Nanobody mutations against UPF0122 protein AN640_05395

The target is UPF0122 protein AN640_05395 from unclassified Candidatus Epulonipiscium.

Target sequence: MEKFIEITYLFDFYHSLLTQKQQDIIVKYYFEDLSLAEIGEILNISRQGVYDSVKKAEHKLFEHEQKLKLWHKFKKQNNLLNQLEELEIDNLAVKDLIHQLRSEL

Starting nanobody, numbered sequentially along the chain: QVQLVESGGGLVQAGGSLRLSCAASGYTSDIFLMGWYRQAPGKERELVAGITIRLGLTYYADSVKGRFTISRDNAKNTVYLQMNSLKPEDTAVYYCAAYTYSNPDPPYWGQGTQVTVSS

This is the structural model for those sequences.
């Protein structure tokens, strides 16, 4: 999986657990399509300092997933719900519960 | 399961504009990123633009930055690619892609829509 895609879904789950500075650096680098030099001019730090900050923020995202496993659990729950739907249980209460479970995710 | 339907392609003169649409249906609450790829004959499919669903963050390839704009209808599962100042080099089949939390690789793909830019 491409690193940009991976950072994107980790950021969806964990952005609020990052400092504002870490959130800002991820957004500037991955989403605003700014070069390290451009970010350095904005933040008044060196290009190497920007690179180090990006890597630190990335590491923090992976660290949160390693500890909390929110993406892993979400994937597992969706796979189980998909398996339930594949059983084609003809019961309105079951269909409603599956719908409710999907809305909780 | 997610289904994607593109529309809006066509023939346009260089310097012109087109707007592509991609409507998602099915299990769309699982989508976290939608984007547009393009593939010119004999070349690899390349990411052109993307938008995250929950946070609305956008990405653009250098070749289209400042000319293309990706956006999302806040009430629908539809993304748009506004393509301005088109060049013959933009000629390609454009594919919509949707990445899901449950299966982020590979994404779901649409059937593609042809964009042809004449000089």
């Amino acid at each position: 999986m491409e690193k940009f895609i991976e950072i994107t879904y980790l950021f969806d789950f964990y952005h609020s657990l990052l400092t504002q500075k870490q959130q800002d650096i991820i957004v500037k680098y991955y989403f605003e399509d700014l070069s390290l030099a451009e970010i350095g001019e904005i933040l008044n730090i060196s290009r190497q300092g920007v690179y180090d900050s990006v890597k630190k923020a990335e590491h923090k995202l992976f660290e949160h997933e390693q500890k909390l496993k929110l993406w892993h659990k979400f994937k597992k729950q969706n796979n189980l719900l998909n398996q339930l739907e594949e059983l084609e249980i003809d019961n309105l209460a079951v269909k409603d519960l599956i719908h409710q479970l999907r809305s909780e995710l | 399961q997610v289904q994607l339907v593109e529309s809006g392609g066509g023939l346009v003169q260089a310097g012109g504009s087109l707007r592509l649409s991609c409507a998602a249906s099915g299990y769309t609450s699982d989508i976290f990123l939608m984007g547009w790829y393009r593939q010119a004959p004999g070349k690899e499919r390349e990411l052109v633009a993307g938008i995250t669903i929950r946070l609305g963050l956008t990405y653009y390839a250098d070749s289209v930055k400042g000319r293309f704009t990706i956006s999302r209808d806040n009430a629908k599962n539809t993304v748009y690619l506004q393509m301005n100042s088109l060049k013959p080099e933009d000629t390609a089949v454009y594919y919509c892609a949707a990445y899901t939390y449950s299966n982020p690789d590979p994404p779901y793909w649409g059937q593609g829509t042809q964009v042809t830019v004449s000089s």

All structures, and all effects of mutations on binding, are computed rather than measured.

Step 1. Consider p.Asp30His/p.Thr52Ile. The pair is predicted to hurt binding relative to the starting design, which remains the parent. In the binder's CDR1, Asp30 grazes target Phe74 and Asn78, whereas His30 finds no lasting partner. In CDR2, Ile52 lies against target Thr8 and Phe31 just as threonine does, so the more hydrophobic side chain reaches nothing new. Other contacts shift: binder Tyr99 and Thr100 pick up target Tyr9, while binder Tyr27 loses its hydrogen bond to target Asn78. This step cannot separate the effects of the two mutations.

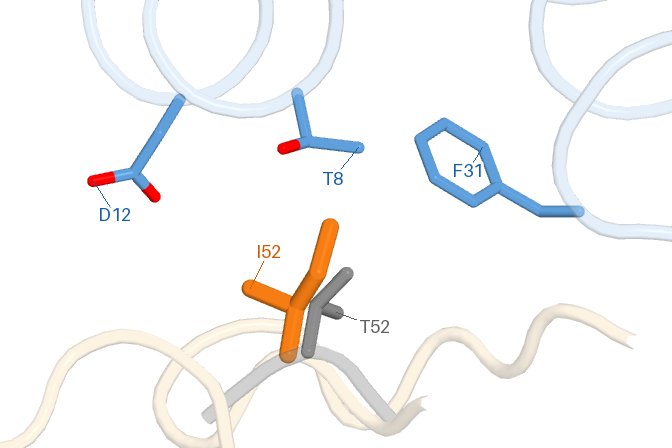
Binder p.Thr52Ile, with the old side chain in gray, the new one in orange, and target Thr8, Asp12 and Phe31 in blue. In every panel, a dashed line is a polar contact in that particular model; only those that persist from model to model count as bonds in the text.

Step 2. The predicted effect of p.Leu33Phe/p.Ser102Thr on binding: an improvement. Binder Leu33 only brushes target Phe4 and Ile5, but the larger Phe33 ring rests against both and against Thr8, probably covering this largely hydrophobic helix face more fully. In CDR3, Thr102 forms a hydrogen bond with target Asn78, which serine simply touches. Binder Thr52 gives up its contact with target Thr8. Either mutation or both could supply the gain, and both pass into the new parent.

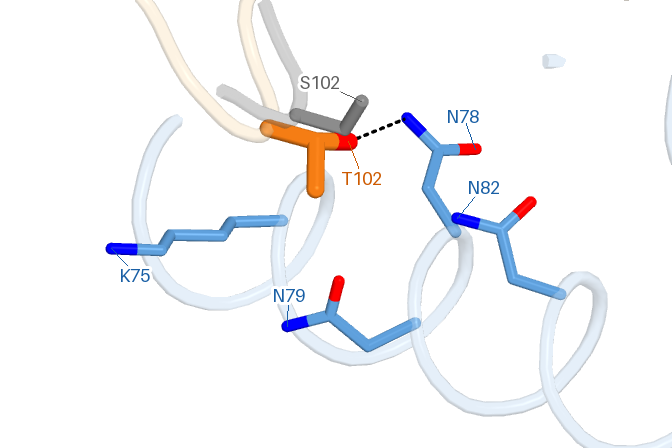
Binder p.Ser102Thr beside target Lys75, Asn78, Asn79 and Asn82.

Step 3. In the predictions, p.Leu57Ile appears to compromise binding. Leu57, in the binder's CDR2, fits against a hydrophobic cluster of target Phe11, Val27 and Phe31. Isoleucine is the same size but branches closer to the backbone, and it misses Val27. A new contact between binder Tyr59 and target Phe31 apparently does not compensate, suggesting that shape matters here as well as hydrophobicity. The parent keeps Leu57.

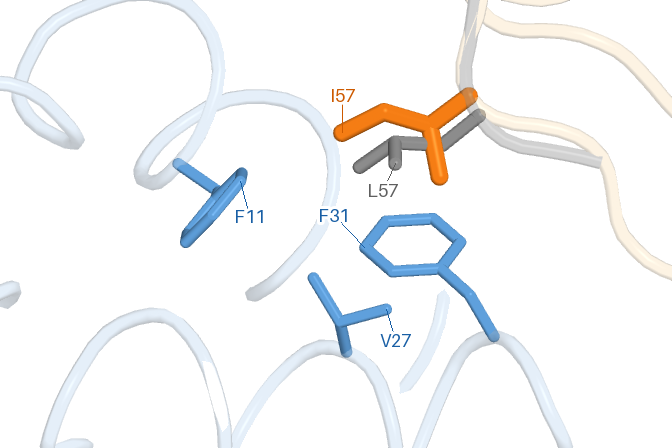
Binder p.Leu57Ile with target Phe11, Val27 and Phe31.

Step 4. With p.Arg54Met/p.Tyr101Met, the complex is expected to form far less readily. Binder Arg54 in CDR2 makes a salt bridge with target Asp12 and a hydrogen bond to the backbone of target Leu105; Met54 merely touches Asp12. Binder Tyr101 in CDR3 sits among target Tyr9, Asp12, Phe13, Trp71 and Phe74, hydrogen bonding to Asp12 and, through its own backbone, to Trp71. Met101 retains only the packing with Phe13, Trp71 and Phe74. Depriving Asp12 of both polar partners is a plausible cause, though neither mutation is isolated. Both are dropped.

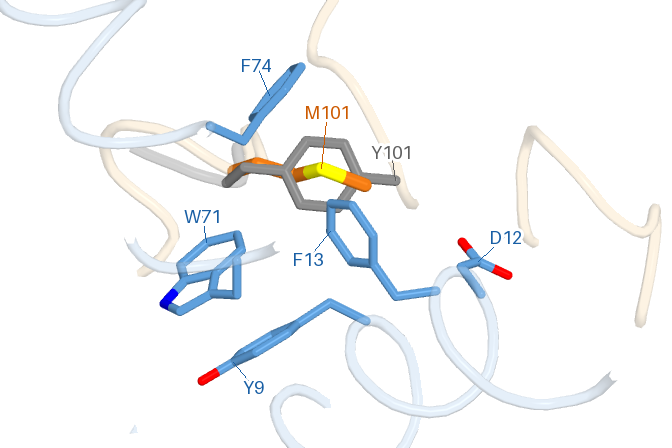
Binder p.Tyr101Met among target Tyr9, Asp12, Phe13, Trp71 and Phe74.

Step 5. The p.Tyr99Phe variant's predicted affinity stays about level with the parent's. Either ring at this CDR3 position leans on target Ile5, so the tyrosine hydroxyl seems to contribute little. The parent retains Tyr99.

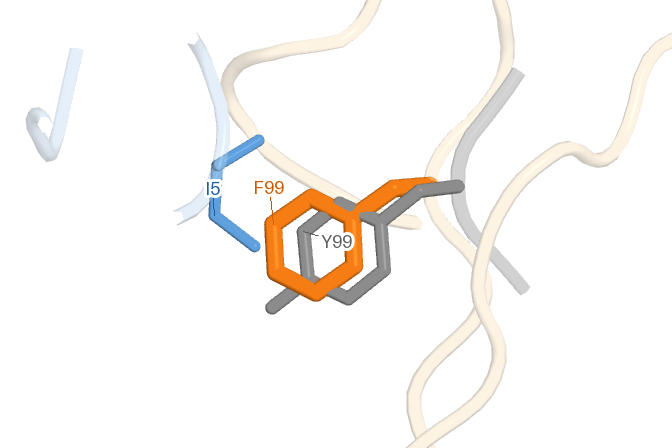
Binder p.Tyr99Phe next to target Ile5.

Step 6. Take p.Phe32Tyr/p.Phe33Leu. Together they are predicted to hurt binding severely. The parent's neighboring CDR1 phenylalanines cover target Phe4, Ile5, Thr8 and Tyr9, but the variant cannot be placed reliably on the target, so its contacts are unknown. Position 33 returns to its smaller starting residue, and position 32 gains a hydroxyl that may be costly to bury. Those explanations are conjecture, and the parent keeps both phenylalanines.

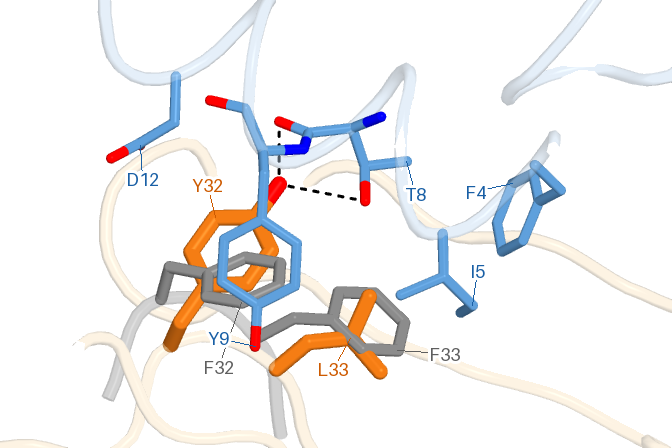
Binder p.Phe32Tyr/p.Phe33Leu with target Phe4, Ile5, Thr8, Tyr9 and Asp12.

Step 7. The computed verdict on p.Ser29Arg: a probable gain in binding. Ser29 in CDR1 makes only glancing contact with target Phe74 and Arg102. The much longer arginine donates a hydrogen bond to the backbone of target Leu105, at the end of the chain. Its reach may give the binder an extra polar attachment at the edge of the site. The Arg29 variant becomes the parent.

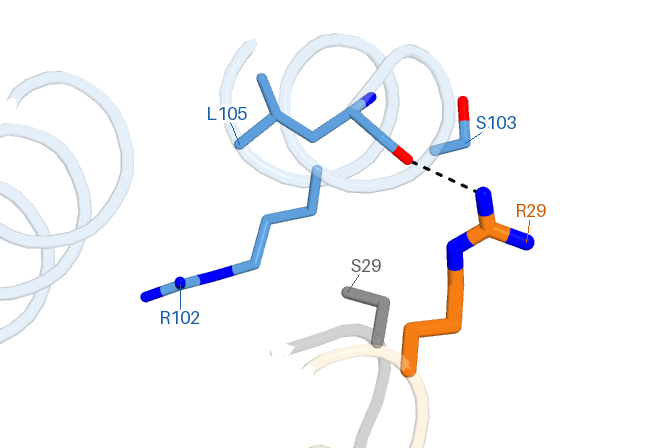
Binder p.Ser29Arg near target Arg102, Ser103 and Leu105.

Step 8. As modelled, p.Tyr101Glu appears to weaken binding greatly. Glu101 still touches target Phe13 and Phe74, but loses tyrosine's hydrogen bonds and its packing with target Tyr9 and Trp71. It also sets a negative charge beside target Asp12, probably turning an attraction into a repulsion. The hydrogen bond from binder Thr102 to target Asn78 disappears too. This single mutation shows that Tyr101 matters in its own right, and the parent keeps it.

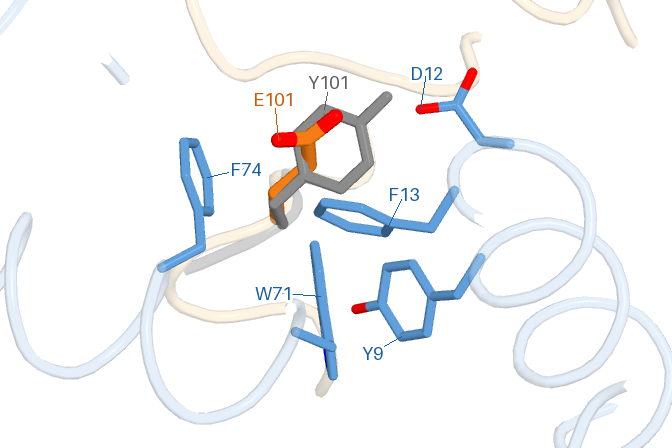
Binder p.Tyr101Glu among target Tyr9, Asp12, Phe13, Trp71 and Phe74.

Step 9. After p.Leu57Pro, the complex is predicted to form much less readily. Pro57 holds on to target Phe31 but loses Phe11 and Val27, a greater retreat from the cluster than isoleucine's, with a greater penalty. Proline's constrained backbone may also distort CDR2. Elsewhere, binder Arg29 gains a hydrogen bond to the backbone of target Arg102, while binder Thr102 loses its bond to target Asn78. Leu57 stays.

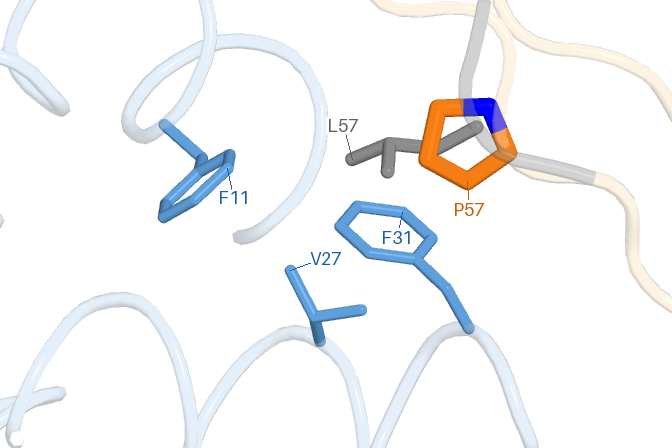
Binder p.Leu57Pro with target Phe11, Val27 and Phe31.

Step 10. The p.Asp30Ser variant's computed affinity sinks below the parent's. Ser30 lacks aspartate's light contact with target Phe74 and Asn78, and binder Thr102 again loses its hydrogen bond to Asn78. Such faint direct contacts explain the result poorly. Since the His30 variant in step 1 also falls behind, aspartate may help indirectly, through its charge or the shape of CDR1. The parent is unchanged.

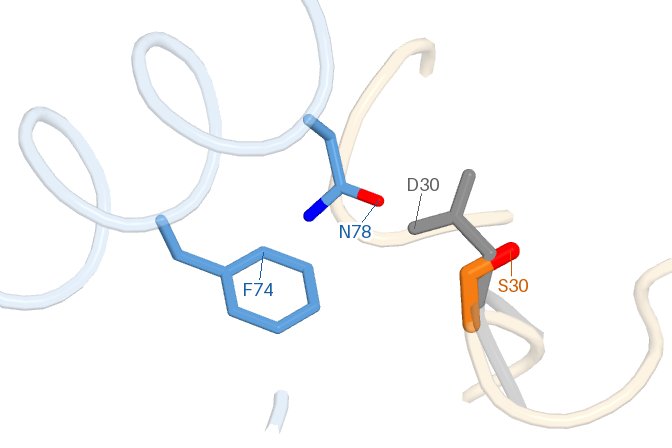
Binder p.Asp30Ser near target Phe74 and Asn78.

Step 11. Now consider p.Phe32Val. It is expected to impair binding. Binder Phe32 spans target Ile5, Thr8 and Tyr9, while the smaller valine touches Tyr9 and Asp12. Binder Tyr99 and Thr100 gain contacts with target Tyr9, but binder Tyr101 no longer presses against target Trp71, and binder Thr102 loses its hydrogen bond. The rearrangement seems a poor substitute for a ring lying along the helix, and Phe32 is retained.

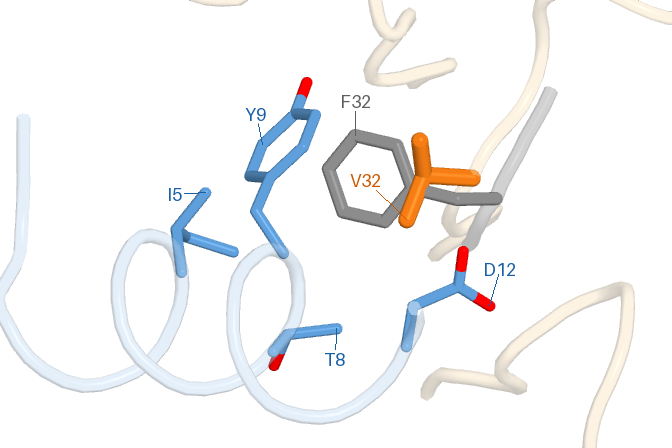
Binder p.Phe32Val beside target Ile5, Thr8, Tyr9 and Asp12.

Step 12. The modelled effect of p.Tyr101Trp/p.Pro104Asp on binding: a large impairment. Trp101 keeps the aromatic target neighbors Tyr9, Phe13, Trp71 and Phe74, but lacks the hydrogen bonds to Asp12 and Trp71. Further along CDR3, Asp104 trades proline's packing against target Tyr9 and Trp71 for a salt bridge with target Lys75. Binder Tyr27 and Thr102 both lose their hydrogen bonds to target Asn78. Aromatic bulk alone may not suffice at position 101, though removing the proline could also be responsible. Neither mutation is kept.

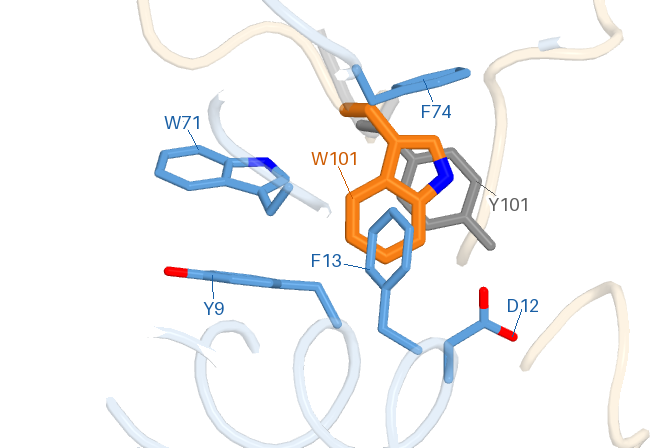
Binder p.Tyr101Trp among target Tyr9, Asp12, Phe13, Trp71 and Phe74.

Step 13. By computation, p.Phe32Trp/p.Tyr99His appears to compromise binding heavily. The new residues keep the old partners, with Trp32 against target Ile5, Thr8 and Tyr9, and His99 against Ile5. The losses fall on their neighbors: binder Phe33 leaves target Ile5 and Thr8, and binder Tyr101 leaves target Tyr9. The bulky indole may crowd them, or the more polar histidine may suit this hydrophobic patch poorly. The parent stands.

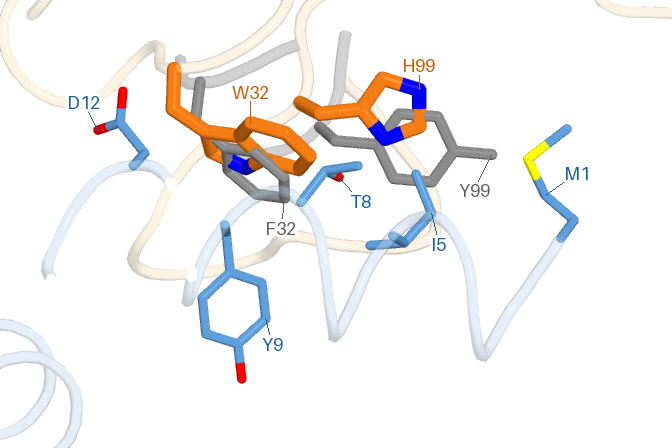
Binder p.Phe32Trp/p.Tyr99His with target Met1, Ile5, Thr8, Tyr9 and Asp12.

Step 14. With p.Tyr59Ser, the complex is expected to form about as readily as before. Tyr59 in CDR2 rests against target Phe4 and Asp33, whereas serine just skims target Tyr30 and Phe31. Removing the ring makes little difference, which suggests that its contacts are dispensable. The parent continues with Tyr59.

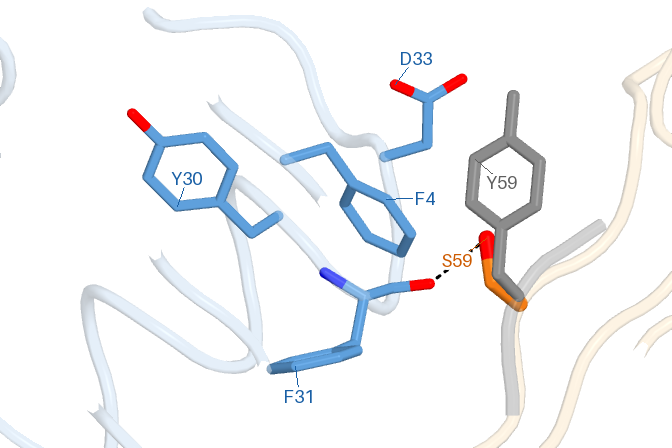
Binder p.Tyr59Ser near target Phe4, Tyr30, Phe31 and Asp33.

Step 15. The p.Pro106Val variant's predicted affinity rises above the parent's. Neither proline nor valine at this CDR3 position has a persistent contact with the target, so the contacts do not explain the gain. Releasing proline's backbone constraint might let the loop settle more favorably. Val106 is carried into the new parent.

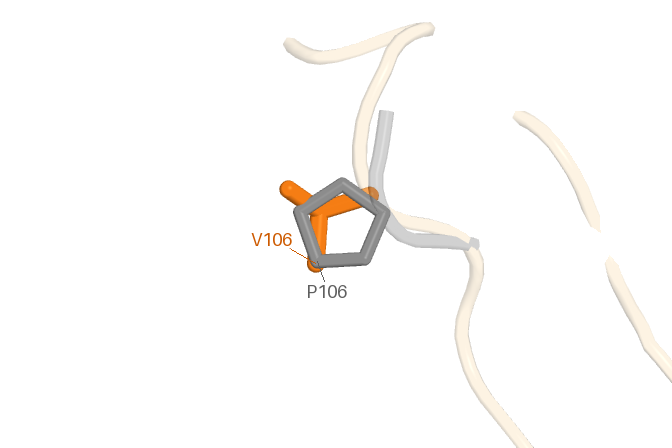
Binder p.Pro106Val, with no target residue close enough to be drawn.

Step 16. Turn to p.Tyr27Val/p.Pro104Phe. This pair is predicted to reduce binding sharply. Tyr27 in CDR1 lies against target Asn78 and Arg102 and hydrogen bonds to Asn78, while the short valine keeps no stable contact. Phe104 meets the same target residues as proline, Tyr9 and Trp71. Binder Arg54 gains a salt bridge with target Asp12, but binder Thr102 loses its bond to target Asn78. The weaker hold on Asn78 may account for the drop, although, as in step 12, Pro104 is replaced at the same time. Both mutations are discarded.

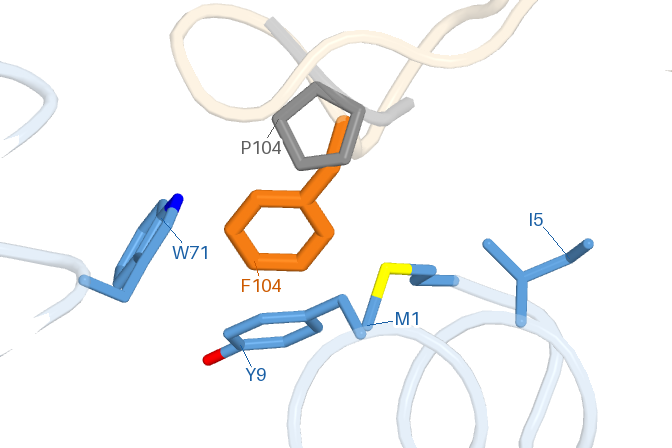
Binder p.Pro104Phe beside target Met1, Ile5, Tyr9 and Trp71.

The best design overall is the parent from step 15, carrying p.Ser29Arg/p.Leu33Phe/p.Ser102Thr/p.Pro106Val. It is predicted to bind far better than the starting nanobody, and its interface is modelled with confidence. In this complex, binder Arg29 hydrogen bonds to the backbone of target Ser103 rather than Leu105, so its exact partner appears to vary.

Final sequence: QVQLVESGGGLVQAGGSLRLSCAASGYTRDIFFMGWYRQAPGKERELVAGITIRLGLTYYADSVKGRFTISRDNAKNTVYLQMNSLKPEDTAVYYCAAYTYTNPDVPYWGQGTQVTVSS

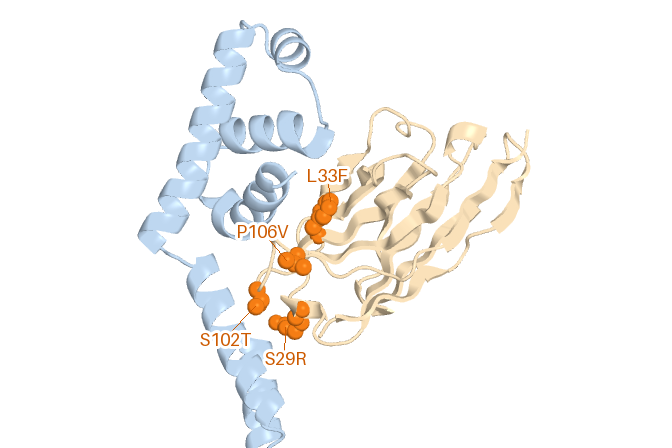
The whole final complex, with the target in pale blue, the binder in pale orange, and side chains that differ from the start as orange spheres.

The predictions favor a binder that covers the target's hydrophobic helix faces with closely fitting side chains. Phenylalanines at binder positions 32 and 33 suit target Phe4, Ile5, Thr8 and Tyr9, and leucine at 57 reaches across target Phe11, Val27 and Phe31. Tyrosine at 101 supplies both a ring for the target's aromatic cluster and a hydrogen bond for target Asp12. Around this core, the favored design has Tyr27 and Thr102 bonding to target Asn78, Arg29 reaching the target's C-terminal backbone, and Pro104 against target Tyr9 and Trp71. Binder Asp30 and Val106 are also preferred, for reasons the contacts leave open, while the ring at 59 and the hydroxyl at 99 appear optional.

The predictions disfavor a negative charge at binder position 101, isoleucine or proline at 57, and shrinking 32 to valine. Larger aromatics at 32 or 101, methionine at 101, and replacements of Tyr27 or Pro104 also look risky, though each is seen only alongside another mutation.